Mutating a minibinder against Weissella acylphosphatase

The target was acylphosphatase from Weissella: MTIQAIQVQVTGRVQGVGFRYFVKLEAKRLGLVGSATNQADGSVLALAQGEETVLADFIDFLTHRQPAPYGRVDAVQQKIVAVNPQLTRFETH

The starting minibinder was: MKTTEELVRDYIRALQTGDNNRILDAADEILDAIHAAPSLAEMRRILDEAVRLMEEYEEFDRDLTPRQRRRIRADRKALKAAGEVLIRMRQ

This is the structural model for those sequences.
């Protein structure tokens, strides 16, 4: 079991369509902690921390599932970041 | 803590500015209120009230342009769909 943290920039029609809340719900279902935050450029920046194979499922969700029915994910860019052991929940902002 | 009426009014004001970021922020604030509600019944009440108020502004507000009315219709559909999913997943 390996705990990792990733930062994910999601571009597309991802604000004003409930996207952050669908991301939060899936992250909680998967047992991930972190955040999803609207950015000034219209993207969403997600921070997700948890077990490595679960993070792969989370990326698949963001990339392929199109969770917001009136939105659209155009691109997902991820990178590994430092684990923050103080994180205990997944938040939106 | 804003009421649903205040949230929708803020959305209409944002719409009238033509600033897309402000419009999106106001729409997300309505979803914030639904998500933060203490019960399924309250989530449904807020969602239904927001949808009804947006329909009333679209139909009766004389200061909205045809383009703004089309935007309200689109955003109302998105809000309803997102709100229904939030309610379903809380169950």
């Amino acid at each position: 079991m390996t705990i990792q943290a990733i930062q994910v920039q999601v571009t597309g029609r991802v604000q004003g369509v409930g996207f952050r809340y669908f991301v939060k719900l899936e992250a909680k279902r998967l047992g991930l902690v972190g955040s999803a935050t609207n950015q000034a450029d219209g993207s969403v920046l997600a921070l997700a921390q948890g077990e490595e194979t679960v993070l792969a499922d989370f990326i698949d969700f963001l990339t392929h599932r199109q969770p917001a029915p009136y939105g659209r994910v155009d691109a997902v860019q991820q990178k590994i970041v430092a684990v923050n052991p103080q994180l205990t929940r997944f938040e939106t902002h | 803590m804003k009421t649903t009426e205040e949230l929708v009014r803020d959305y209409i004001r944002a719409l009238q500015t033509g600033d897309n970021n402000r419009i999106l922020d106001a729409a997300d604030e309505i979803l914030d209120a639904i998500h933060a509600a203490p019960s399924l019944a309250e989530m449904r009440r807020i969602l239904d009230e927001a949808v009804r108020l947006m329909e009333e502004y679209e139909e009766f507000d004389r200061d909205l342009t045809p383009r703004q009315r089309r935007r309200i219709r689109a955003d109302r559909k998105a809000l309803k769909a997102a709100g229904e999913v939030l309610i379903r997943m809380r169950q």

Every structure and binding outcome here came from computation, and nothing was measured.

1. The first trial changed binder Lys77 and Ala78 to Tyr. Both had rested against target Tyr70 from helix 4. The variant looked like a worse predicted binder than the starting design, which stayed the current lead. It had no reliable pose, perhaps because two added rings crowded the target's tyrosine.

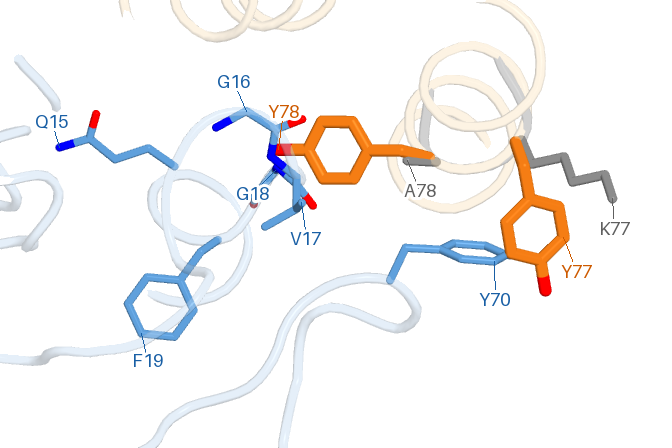
Lys77 and Ala78 to Tyr on the earlier pose near target Tyr70, with old side chains gray, new ones orange and target residues blue. These views use one predicted model apiece and draw its polar contacts as dashes; the text counts only contacts that most of the models share.

2. Binder Ala27 (helix 2) and Ala82 (helix 4) became Leu. The first had grazed target Gly16, and the second target Val17, Gly18 and Phe22. This yielded a binder predicted to grip less firmly than the current lead. Its placement was uncertain, and those light contacts may have marked gaps too narrow for leucine.

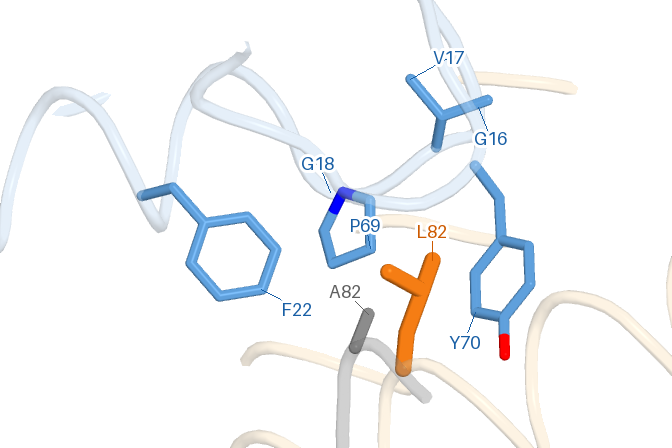
Ala82 to Leu near target Val17, Gly18 and Phe22.

3. Next came binder Asp28 to Lys and Ala81 to Arg. Asp28 had formed a salt bridge with target Arg20 and hydrogen bonds with target Asn38 and the Gly16 backbone, while Ala81 lay against target Tyr70. The computed outcome against the current lead was a loss. No dependable pose emerged. Lysine could have repelled Arg20, though the bulky arginine was also a suspect.

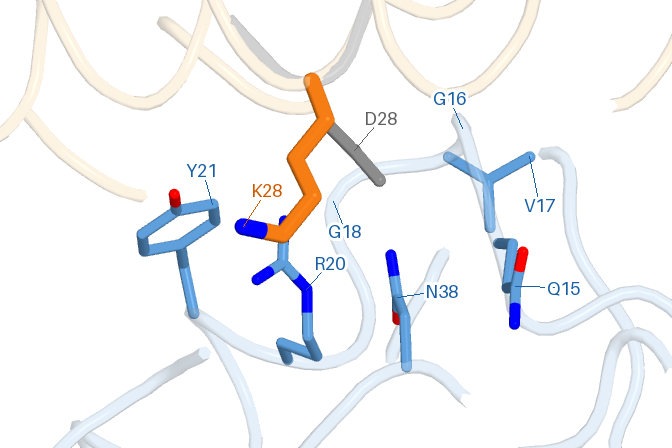
Asp28 to Lys on the earlier pose, near target Gly16, Arg20 and Asn38.

4. Binder Ala82, which lightly brushed target Val17, Gly18 and Phe22, went to Val alone. Predicted binding suffered. The model could not place this variant with confidence, suggesting that even a small branched side chain was too much here.

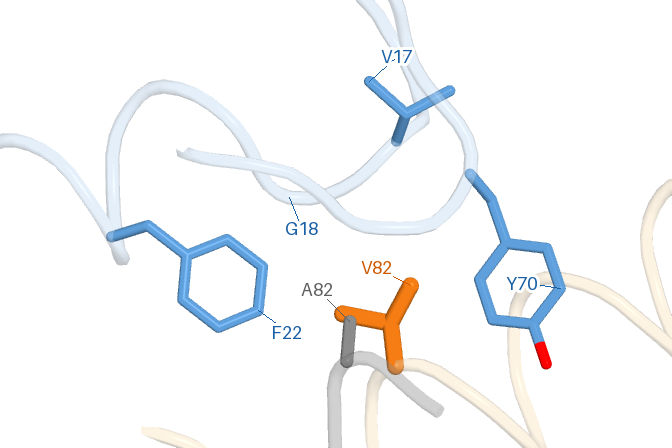
Ala82 to Val beside target Val17, Gly18 and Phe22.

5. Binder Leu24, on helix 2 against target Gln15 and Gly16, became Asp. The variant looked like a far better binder in the model and became the current lead. Asp24 still touched Gly16, but the pose shifted. Binder Asp28 gave up its original polar contacts, as binder Asn21 took over the bond to target Asn38 and binder Asp25 the salt bridge to target Arg20. Binder Ala27 also settled against target Val17. A short acidic side chain probably suited this polar patch better than leucine.

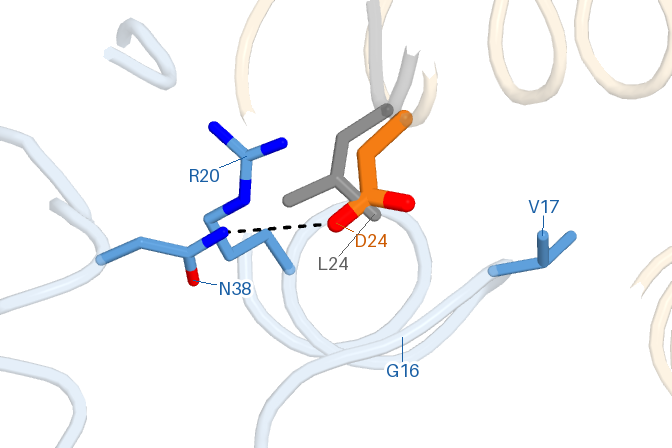
Leu24 to Asp near target Gly16, Arg20 and Asn38, with the old binder overlaid on the new pose.

6. This trial paired binder Val85 to Thr with Met89 to Arg, both on helix 4. Val85 had contacted target Phe22 and Pro69, while Met89 skimmed target Phe22 and Leu25. The resulting binder was predicted to hold about as firmly as the current lead and was not kept. Both new residues lay against Phe22, so Arg89's closer contact may have offset the loss of Pro69.

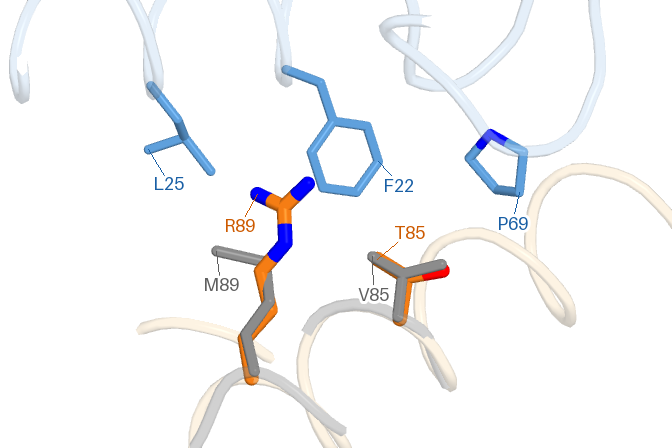
Val85 to Thr and Met89 to Arg near target Phe22, Leu25 and Pro69.

7. Binder Leu31 went to His and Ala81 to Gly. The leucine had leaned on target Tyr21 from helix 2, and the alanine on target Pro69 and Tyr70. Against the current lead, the predicted result was a large loss. There was no trustworthy pose. Histidine made a hydrophobic contact more polar and glycine tends to loosen helices, so either could have been responsible.

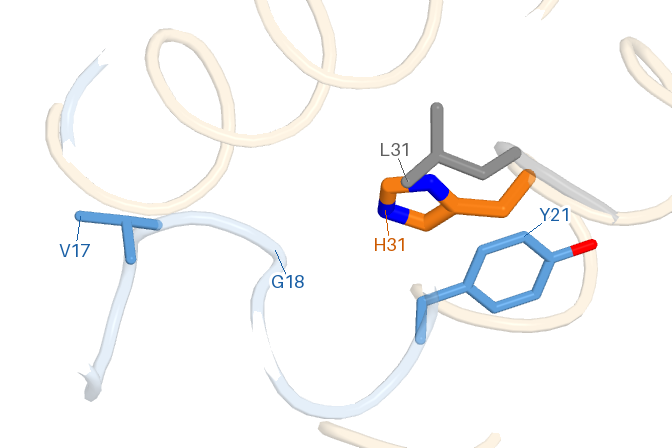
Leu31 to His near target Val17, Gly18 and Tyr21.

8. The mutations were binder Leu31 to Trp and Asp32 to Val. Both old residues had touched target Tyr21, with Asp32 also hydrogen bonding to it. Modelled binding suffered badly. No pose was convincing. Tryptophan may have been too large, and valine's side chain could not supply the hydrogen bond.

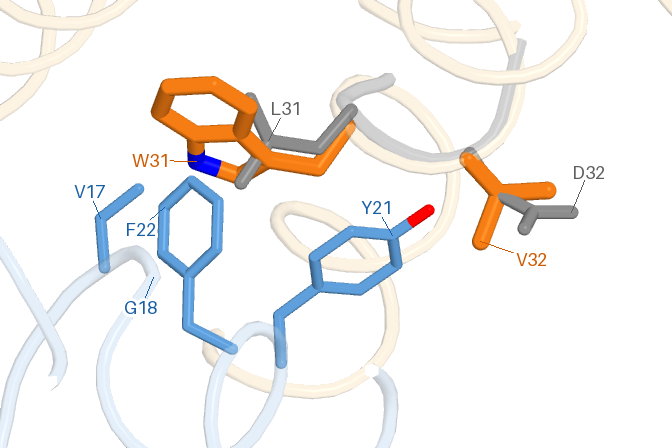
Leu31 to Trp and Asp32 to Val on the earlier pose, near target Tyr21.

9. Binder Leu31 became Met and Leu86, on helix 4, became Val. Both had contacted target Tyr21, and Leu86 also reached target Phe22. The variant looked like a much worse predicted binder than the current lead. Met31 stayed on Tyr21 and added a backbone hydrogen bond, but Val86 kept only Phe22. Binder Val85 lost target Pro69, and polar contacts rearranged, with new salt bridges to target Arg20 and Lys24. These apparently could not make up for the altered packing.

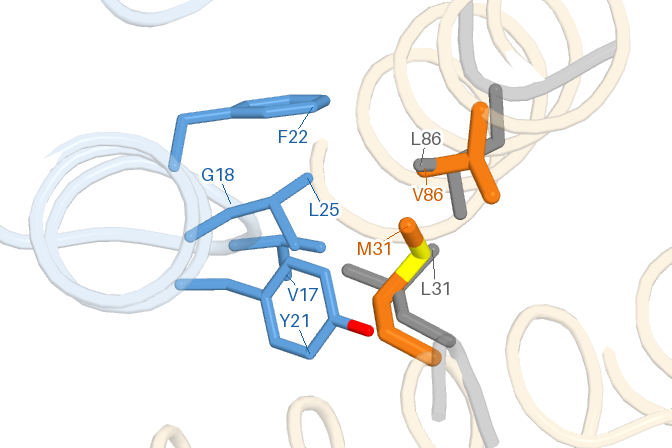
Leu31 to Met and Leu86 to Val around target Tyr21 and Phe22.

10. Here binder Lys77, against target Tyr70, went to Arg, and Ala82, against target Phe22, went to Ser. The variant was expected to grip about as firmly as the current lead, which stayed in place. Both contacts survived, plausibly because one side chain remained long and positive and the other small.

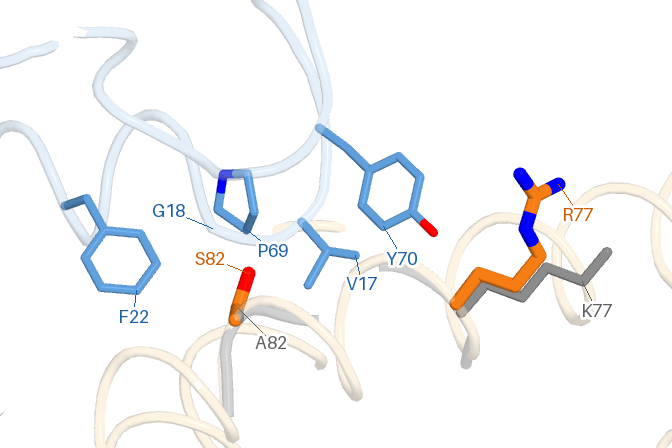
Lys77 to Arg and Ala82 to Ser near target Tyr70 and Phe22.

11. Binder Leu79, which met target Val17 from helix 4, was changed to Ser alone. The computed outcome was a heavy loss relative to the current lead. Ser79 made no lasting target contact, and binder Asp24, Ala27 and Asp28 lost their contacts with target Gly16, Val17 and Gly18, respectively. The leucine's hydrophobic bulk seemed to help seat that whole loop.

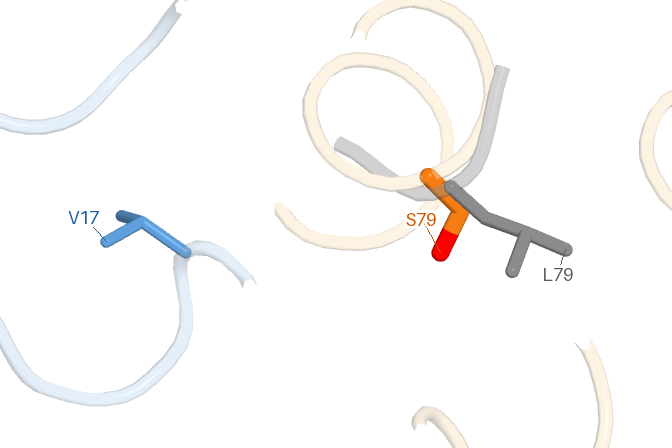
Leu79 to Ser beside target Val17.

12. Binder Asp24 went to Gln and Ala82 to Val. They had touched target Gly16 and Phe22, respectively. Predicted binding suffered greatly. The pose moved, with Gln24 now bonding to the backbone of target Thr92 and Val82 touching target Gly18, Tyr21 and Phe22. The binder lost contacts with target Asn38, Val17 and Gly18 elsewhere. Valine had already hurt on its own in trial 4, so glutamine's share was unclear.

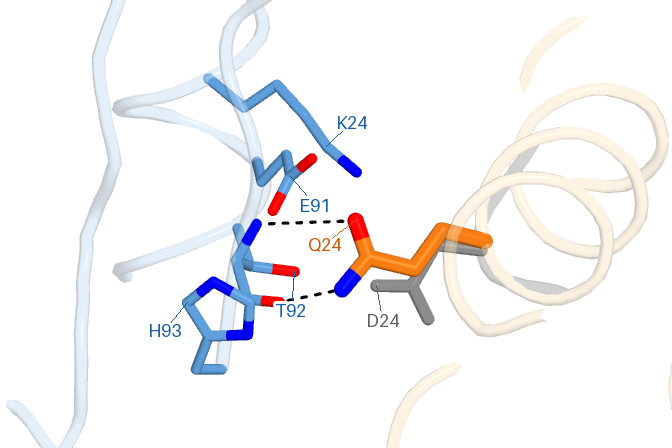
Asp24 to Gln near target Thr92, with the old binder overlaid on the new pose.

13. Binder His35, on helix 2 against target Leu25, became Ile, and Lys77, against target Tyr70, became Tyr. In the prediction, this looked like a far worse binder than the current lead. As in trial 1, a design carrying Tyr77 had no reliable pose, but neither trial tested that mutation alone.

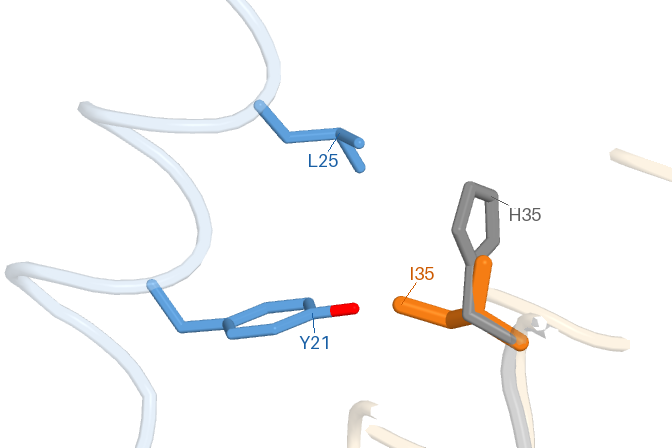
His35 to Ile on the earlier pose, near target Tyr21 and Leu25.

14. The next pair was binder Ala36 to Lys and Ala82 to Ser. Ala36, on helix 2, had no consistent target contact, while Ala82 touched target Phe22. This yielded a binder predicted to grip more firmly, and it became the current lead. Ser82 kept Phe22, Lys36 made no steady contact, and binder Asn20 gained a hydrogen bond to target Gln15. The mutated residues' own contacts did not explain the gain, and neither mutation could take sole credit.

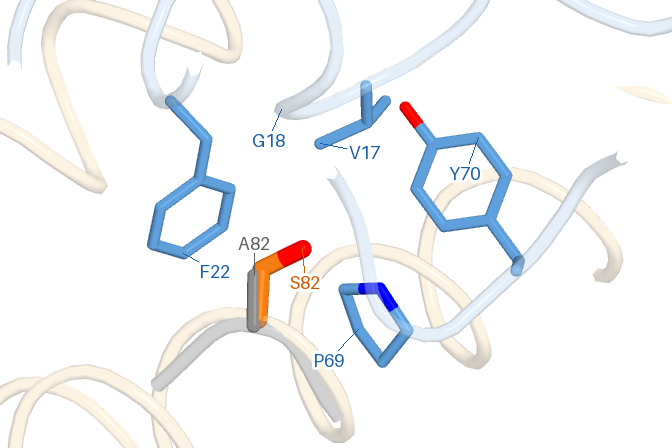
Ala82 to Ser near target Gly18 and Phe22.

15. Binder Val85 to Thr and Met89 to Arg were tried again on this new background. Val85 had rested on target Phe22 and Pro69, and Met89 had just brushed Phe22. The predicted outcome was a large gain, making this the current lead. Thr85 kept Phe22, while Arg89 grazed Phe22 and target Leu25. Binder Asp24 traded simple contact with target Gly16 for a hydrogen bond to its backbone, as binder Ala27 and Asp28 let go of target Val17 and Gly18. Better seating of Asp24 may have helped. Given trial 6, the benefit seemed to depend on the background.

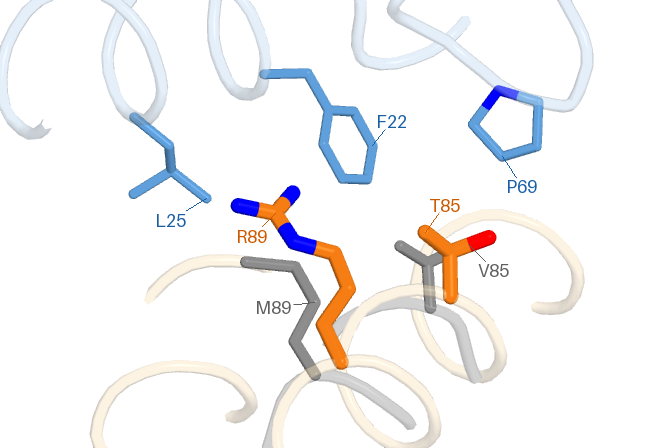
Val85 to Thr and Met89 to Arg beside target Phe22 and Leu25.

16. Binder Leu31 went to Ile and Asp32 to Glu. Both had lain against target Tyr21, with Asp32 hydrogen bonded to it. Computed binding suffered sharply. Both still touched Tyr21, but Glu32 lacked the hydrogen bond, which passed to binder His35. Binder Ile31 and Ala78 also reached target Val17. Side-chain shape and length around Tyr21 apparently mattered even when the chemistry was conserved.

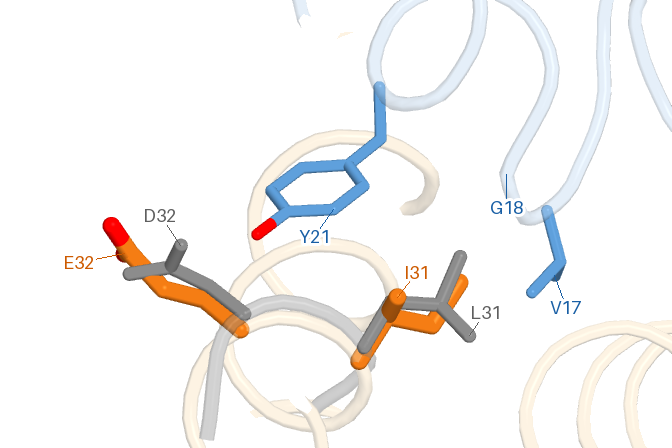
Leu31 to Ile and Asp32 to Glu near target Val17 and Tyr21.

17. Binder Lys77, against target Tyr70, became Leu, and Leu86, against target Phe22, became Val. The variant looked like a worse predicted binder than the current lead. Both contacts persisted, while binder Leu31 picked up Phe22 and binder His35 bonded to target Tyr21. The contacts left the loss unexplained, although valine may have filled the space less well.

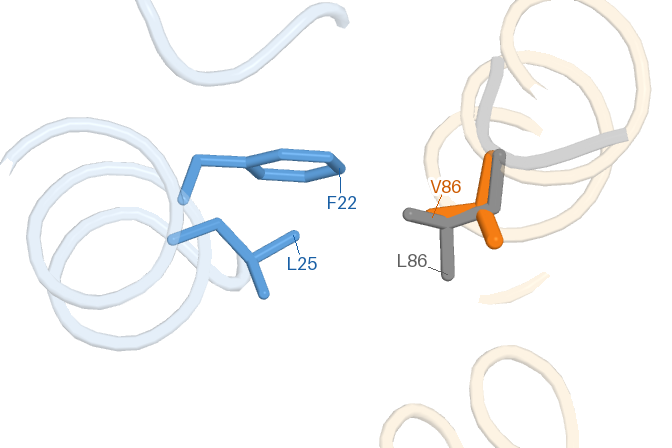
Leu86 to Val near target Phe22 and Leu25.

The best design came from trial 15 and carried Leu24 to Asp, Ala36 to Lys, Ala82 to Ser, Val85 to Thr and Met89 to Arg. It had a confidently modelled interface and was predicted to bind far better than the start.

Its sequence was: MKTTEELVRDYIRALQTGDNNRIDDAADEILDAIHKAPSLAEMRRILDEAVRLMEEYEEFDRDLTPRQRRRIRADRKALKASGETLIRRRQ

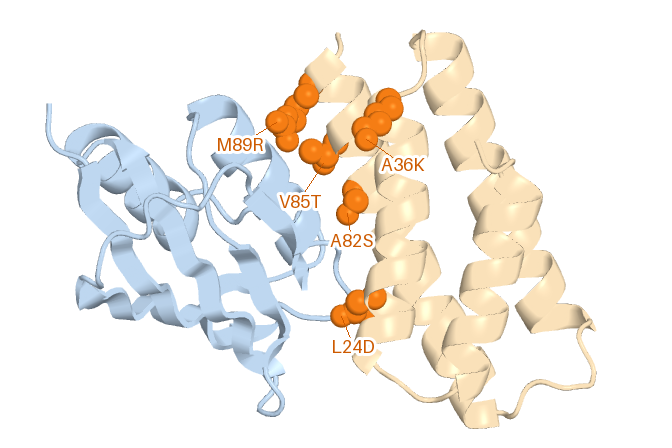
The final complex, with the target pale blue, the binder pale orange and the mutated side chains as orange spheres.

The predictions favored short polar and acidic side chains on helix 2. In the final model, binder Asp24 bonded to target Asn38 and the Gly16 backbone, binder Asp25 and Asp28 paired with target Arg20, and binder Asn20 and Asn21 bonded to target Gln15 and Asn38, respectively. Around target Tyr21, the preferred binder residues were Leu31 for packing, Asp32 for a hydrogen bond and His35, which also touched target Leu25.

On helix 4, the predictions favored long, positive Lys77 and small Ala78 and Ala81 against target Pro69 and Tyr70, hydrophobic Leu79 near target Val17, and Ser82, Thr85 and Leu86 around target Phe22. The clearest things to avoid, each tested alone, were Leu at binder position 24, Ser at 79 and Val at 82. Variants that replaced binder Leu31 or Asp32, shortened Leu86 or put Tyr at 77 also all lost predicted binding, though always with a second mutation present.